The starting design was an 88-residue minibinder that laid two helices against a bacterial protein containing a putative ATP-dependent zinc protease domain. Every pose and effect described here came from structure prediction, and none was confirmed by experiment.

Target sequence: MAKERVKLLIGRKEKVDFPKLRLYGINAKIDTGAYTSAIHCDSIRAVRKGGERFVRFRLLDPSHPAYDGREMRKPLLGRRKVKSSFGQTEYRYIIKTFVEIFGKTHEIELSLCDRSGMEHPILLGRKFIQDKFVVDVSRFDLSRKKRAIEIRGNGALPRRGSADK

Starting design: QSRRGANLSPGERRRIRREIARVLAQLEPLFDELFRLKRREQRIEREGDPGDPDVIRRIAAIEQQLDRVRARINVLVDRLARLRALLQ

On the binder's first helix, Leu24 and Leu27 rested against the target's Tyr24. Phe31 reached the same ring along with the target's Asp17, Pro19 and Glu100, while Phe35 lay against Pro19, Lys20, Phe98 and Thr105. The binder's Asp32 formed a salt bridge to Lys20.

From the second helix, Arg70 paired with the target's Glu100 and hydrogen-bonded to the Gly103 backbone, and Asp78 paired with Arg144. Leu80 and Arg84 met the target's Tyr24, the latter through a backbone hydrogen bond. Each step altered the best design so far, called the template.

## Step 1: Position 34

Leucine 34 to isoleucine was scored, and the verdict was a large predicted gain. In the first helix, the leucine had only grazed the target's Glu100 and Thr105, and the isoleucine grazed Thr105 alone. Such faint contacts did not explain the result. The variant became the template.

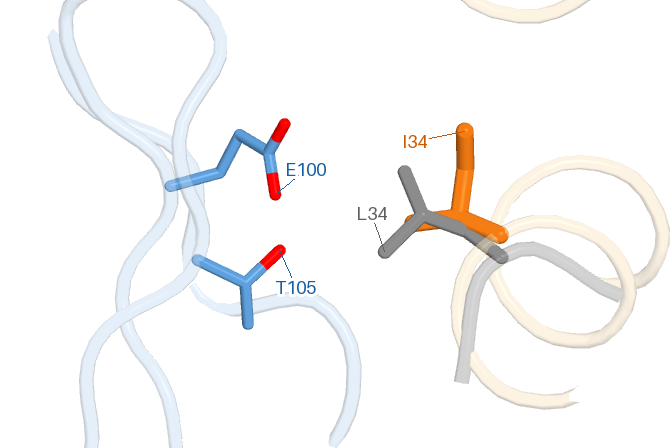
Leucine 34 to isoleucine near the target's Glu100 and Thr105, with the old side chain gray, the new one orange and target residues blue. These views use one predicted model apiece and draw its polar contacts as dashes; the description keeps to bonds found in a majority of the models.

## Step 2: Positions 38, 45 and 47

With lysine 38 to arginine, glutamate 45 to arginine and glutamate 47 to glutamine in place, the binder was predicted to outbind the template. None of these first-helix positions had held a steady target contact, and only Arg38 acquired one, a hydrogen bond to the target's Gly103 backbone. Arginine's guanidinium group suits backbone carbonyls, but the benefit could not be assigned to one substitution. All three were carried forward.

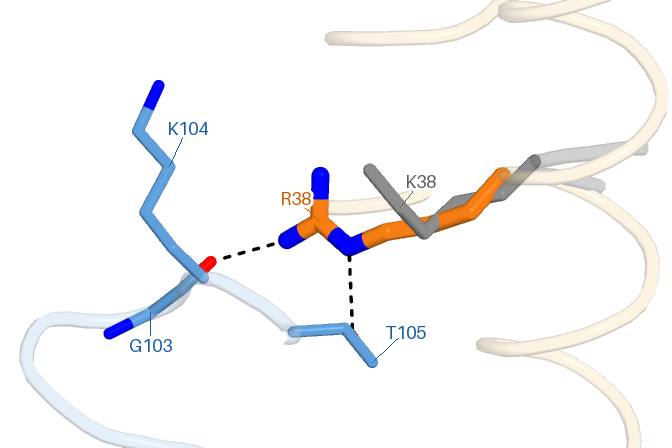
Lysine 38 to arginine beside the target's Gly103, Lys104 and Thr105.

## Step 3: Position 38

In the modelled complex, the arginine 38 to tyrosine variant bound more favorably than the template. The hydrogen bond to Gly103 gave way to contact between the new ring and the target's Phe98 and Thr105. Covering this partly nonpolar strand surface was probably worth more than a hydrogen bond for which water competes. Tyr38 joined the template.

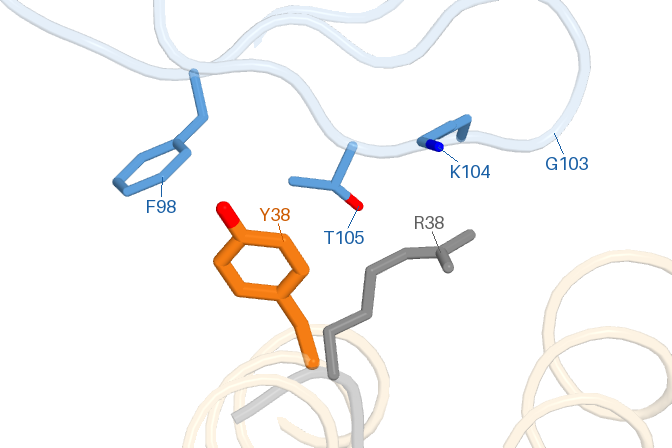
Arginine 38 to tyrosine with the target's Phe98, Gly103, Lys104 and Thr105.

## Step 4: Position 27

The leucine 27 to glutamate variant was computed to bind far less strongly than the template. Leucine had offered the target's Tyr24 a hydrophobic partner, whereas the variant could not be placed with confidence. Stripping water from a carboxylate beside that ring was plausibly too costly. Leu27 stayed.

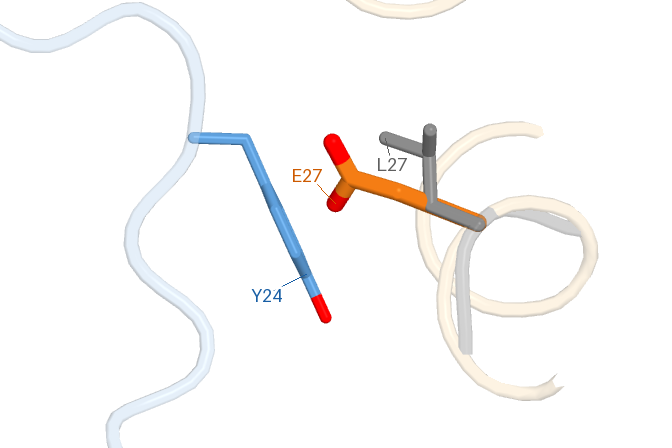
Leucine 27 to glutamate near the target's Tyr24, with the variant overlaid on the earlier pose.

## Step 5: Position 35

Phenylalanine 35 to histidine was predicted to impair binding severely. Phenylalanine had spanned the target's Pro19, Lys20, Phe98 and Thr105, but histidine reached only Phe98. Its smaller, more polar ring apparently filled this site poorly, and the template was unchanged.

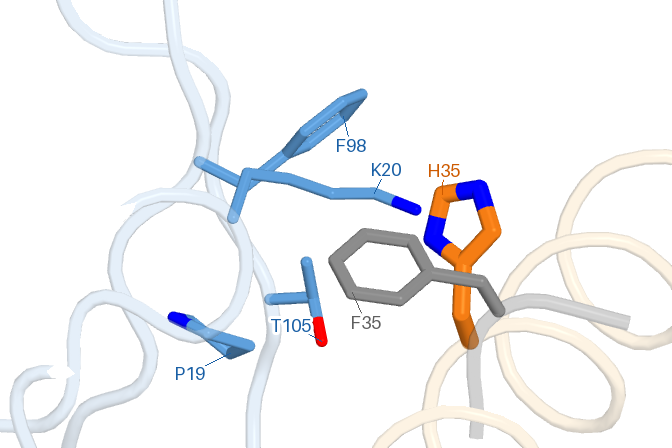
Phenylalanine 35 to histidine among the target's Pro19, Lys20, Phe98 and Thr105.

## Step 6: Position 34

Isoleucine 34 to leucine appeared inconsequential for predicted binding. Isoleucine had brushed the target's Glu100 and Thr105, while leucine settled against Glu100. Since this reversed step 1 at no clear cost, that earlier gain may have depended on the surrounding sequence or on variability in the prediction. Ile34 was retained.

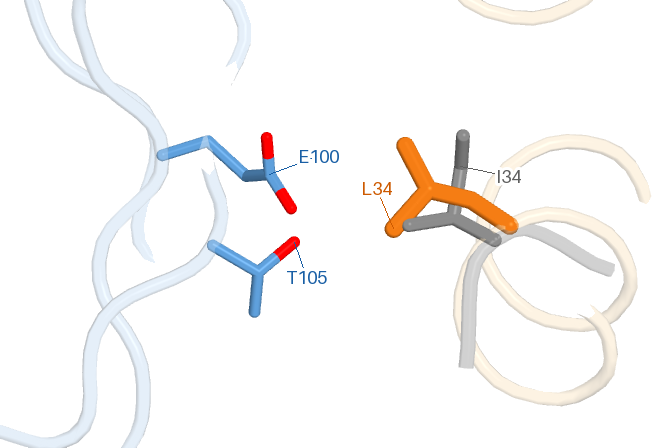
Isoleucine 34 to leucine near the target's Glu100 and Thr105.

## Step 7: Position 31

For phenylalanine 31 to valine, the computed verdict was a gain. Valine kept contact with the target's Pro19 and Tyr24 but no longer reached Asp17 or Glu100. The smaller side chain may have preserved the useful hydrophobic contact while leaving those carboxylates better hydrated. Val31 entered the template.

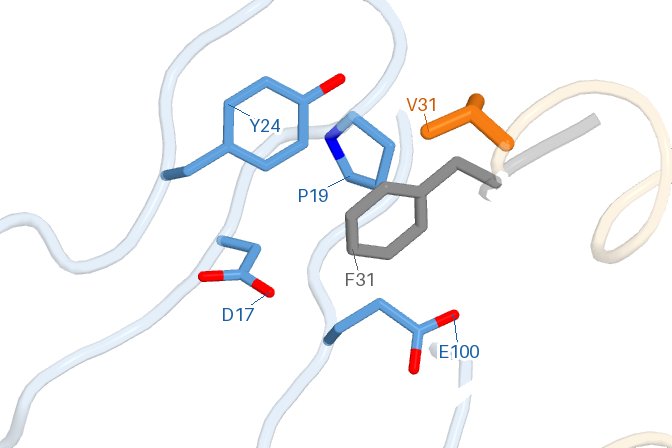
Phenylalanine 31 to valine with the target's Asp17, Pro19, Tyr24 and Glu100.

## Step 8: Position 73

With isoleucine 73 changed to valine, the binder was expected to roughly match the template. Both side chains, on the second helix, only skimmed the target's Asp17, so losing one carbon probably mattered little. The template kept Ile73.

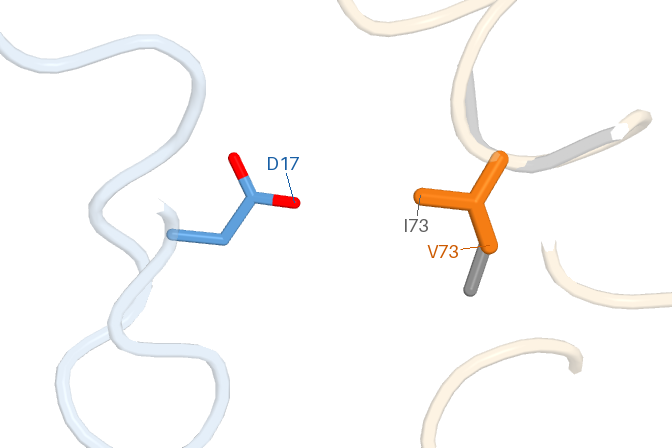
Isoleucine 73 to valine near the target's Asp17.

## Step 9: Position 35

In the prediction, the phenylalanine 35 to glutamine variant bound far less favorably than the template. No reliable pose emerged once the ring against the target's Pro19 and Phe98 was gone. A flexible, polar amide was presumably a poor replacement for that broad nonpolar face, and Phe35 remained.

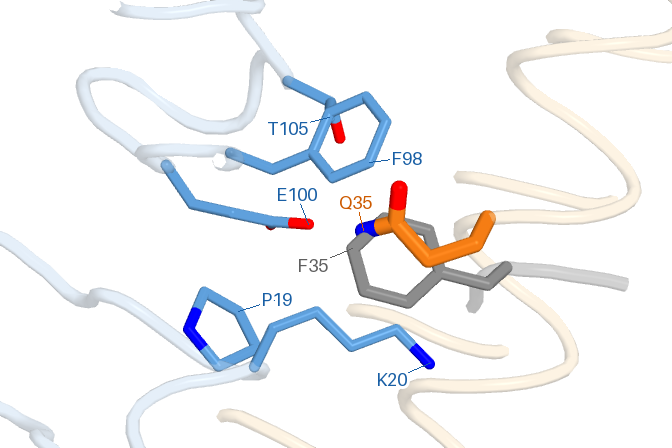
Phenylalanine 35 to glutamine with the target's Pro19, Lys20, Phe98, Glu100 and Thr105.

## Step 10: Position 77

When valine 77 to tryptophan was assessed, modelled binding was much weaker than the template's. Valine had nestled against the target's Tyr24 from the second helix, and the variant's position was uncertain. The bulky indole probably lacked room there, so Val77 was kept.

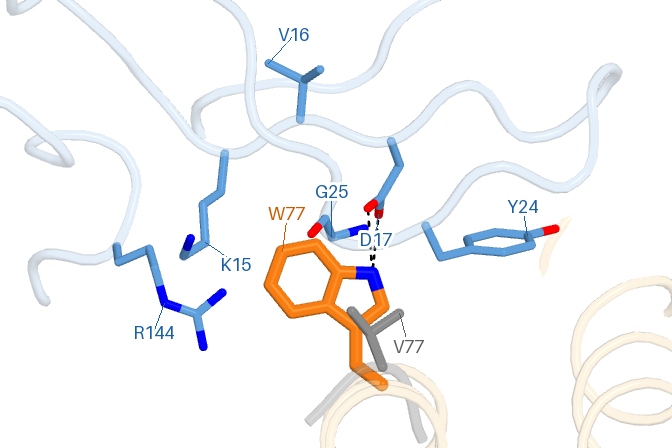
Valine 77 to tryptophan amid the target's Asp17, Tyr24, Gly25 and Arg144.

## Step 11: Positions 35, 70 and 84

Phenylalanine 35 to tyrosine, arginine 70 to glutamate and arginine 84 to methionine together lowered predicted binding sharply. The complex had no dependable pose, so only the old contacts could guide interpretation.

Tyrosine added a hydroxyl at the largely nonpolar Phe35 site. Arg70 had bridged to the target's Glu100 and hydrogen-bonded to Gly103 and Thr105, and glutamate could have turned that attraction into repulsion. Methionine could not supply the hydrogen bond that Arg84 by then made to the target's Pro65 backbone. Any of these might have been responsible, and none was adopted.

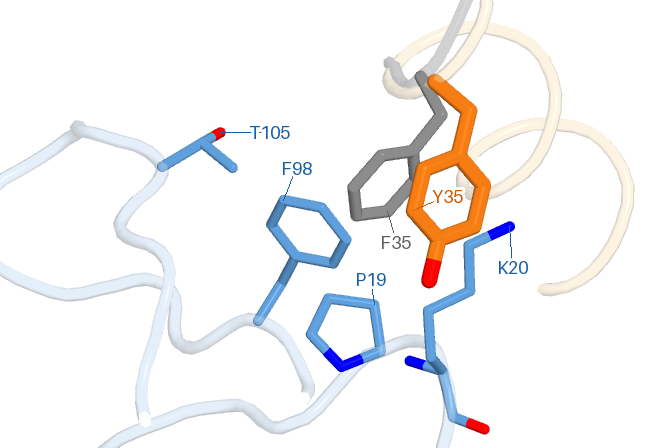
Phenylalanine 35 to tyrosine near the target's Pro19, Lys20, Phe98 and Thr105, with the variant overlaid on the earlier pose.

## Step 12: Position 84

Arginine 84 to lysine appeared highly detrimental to modelled binding. Arginine had lain along the target's Pro65 and Ala66 loop and hydrogen-bonded to its backbone, while lysine made only glancing contact with Tyr24 and Ala66. Because the charge was conserved, arginine's reach and flat hydrogen-bonding head probably mattered. Arg84 stayed.

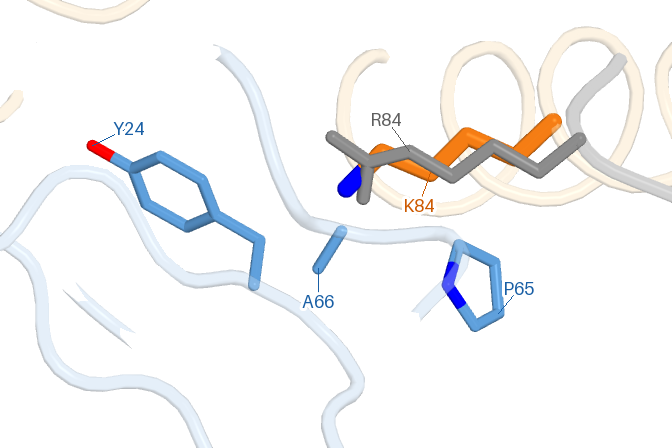
Arginine 84 to lysine with the target's Tyr24, Pro65 and Ala66.

## Step 13: Position 35

Phenylalanine 35 to histidine was scored on the current template, and the verdict was a large predicted loss. Histidine touched the target's Lys20 and Phe98 but missed Pro19 and Thr105. Elsewhere, the binder's Arg84 no longer rested against Pro65, and its Arg39 lost a potentially repulsive approach to Lys20. Any relief from that was evidently insufficient, and Phe35 was retained, as in step 5.

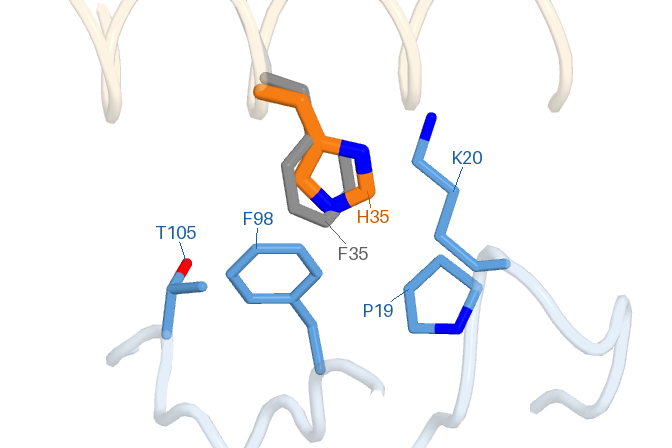
Phenylalanine 35 to histidine beside the target's Pro19, Lys20, Phe98 and Thr105.

## Step 14: Position 31

With valine 31 changed to aspartate, the binder was predicted to underperform the template. Aspartate preserved the contacts with the target's Pro19 and Tyr24 and added a hydrogen bond to Tyr24, while the binder's Gln88 gained contact with Pro65. These additions probably failed to repay the cost of partly burying a charge near the target's Asp17 and Glu100. Val31 remained.

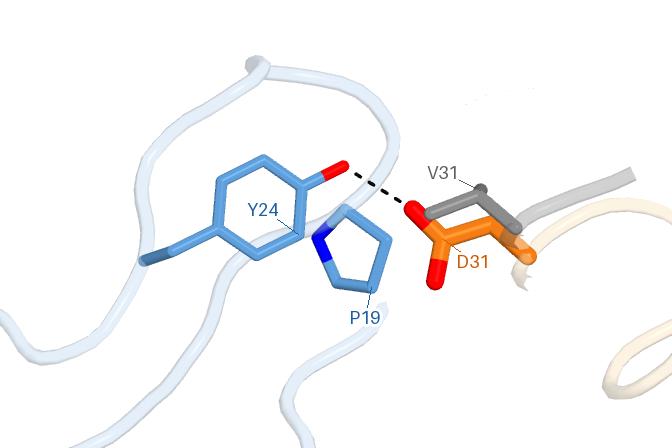
Valine 31 to aspartate against the target's Pro19 and Tyr24.

## Step 15: Positions 27, 28 and 38

In the modelled complex, the variant combining leucine 27 to isoleucine, glutamate 28 to glutamine and tyrosine 38 to arginine bound far less favorably than the template. Ile27 still met the target's Tyr24, but Glu28's salt bridge to the target's Arg22 became a hydrogen bond. Arg38 touched Thr105 and bonded to its backbone, abandoning Phe98. The binder's Arg70 also lost contact with Lys104, and its Arg39 no longer approached Lys20. Step 3 suggested that removing Tyr38 contributed, though the individual effects were not separated here. The template was unchanged.

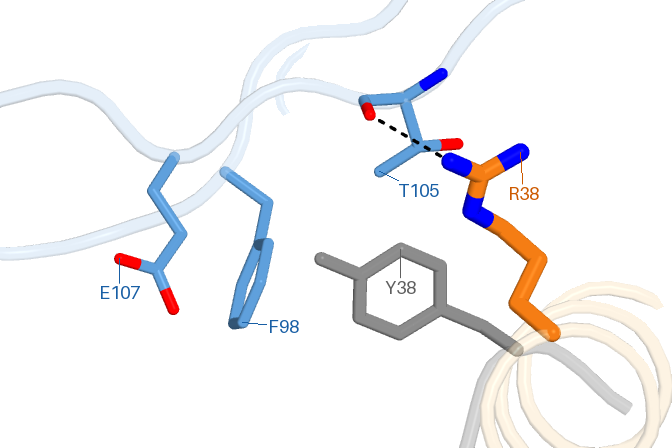
Tyrosine 38 to arginine near the target's Phe98, Thr105 and Glu107.

## What the predictions favored

The best design was the template from step 7, carrying Val31, Ile34, Tyr38, Arg45 and Gln47. Its interface was confidently modelled, and its predicted binding far exceeded that of the start.

Final design: QSRRGANLSPGERRRIRREIARVLAQLEPLVDEIFRLYRREQRIRRQGDPGDPDVIRRIAAIEQQLDRVRARINVLVDRLARLRALLQ

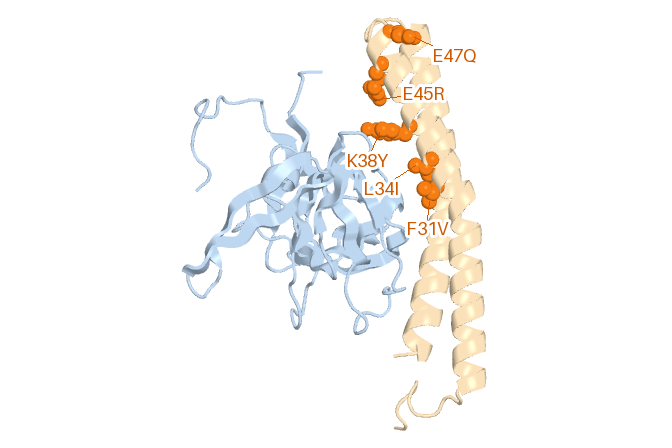
The final complex, with the target pale blue, the binder pale orange and side chains differing from the start as orange spheres.

The predictions favored aliphatic side chains around the target's Tyr24, supplied by the binder's Leu24, Leu27, Val31, Val77 and Leu80. Beside the target's Phe98 and Thr105, they favored phenylalanine at binder position 35 and tyrosine at 38. Arginine at 84 suited the target's Pro65 loop. The binder's Arg70 and Glu28 complemented the target's Glu100 and Arg22, although neither was tested alone, and positions 34 and 73 tolerated conservative swaps in the later templates.

The choices to avoid, on these predictions, were acids at 27 or 31, histidine or glutamine at 35, tryptophan at 77 and lysine at 84.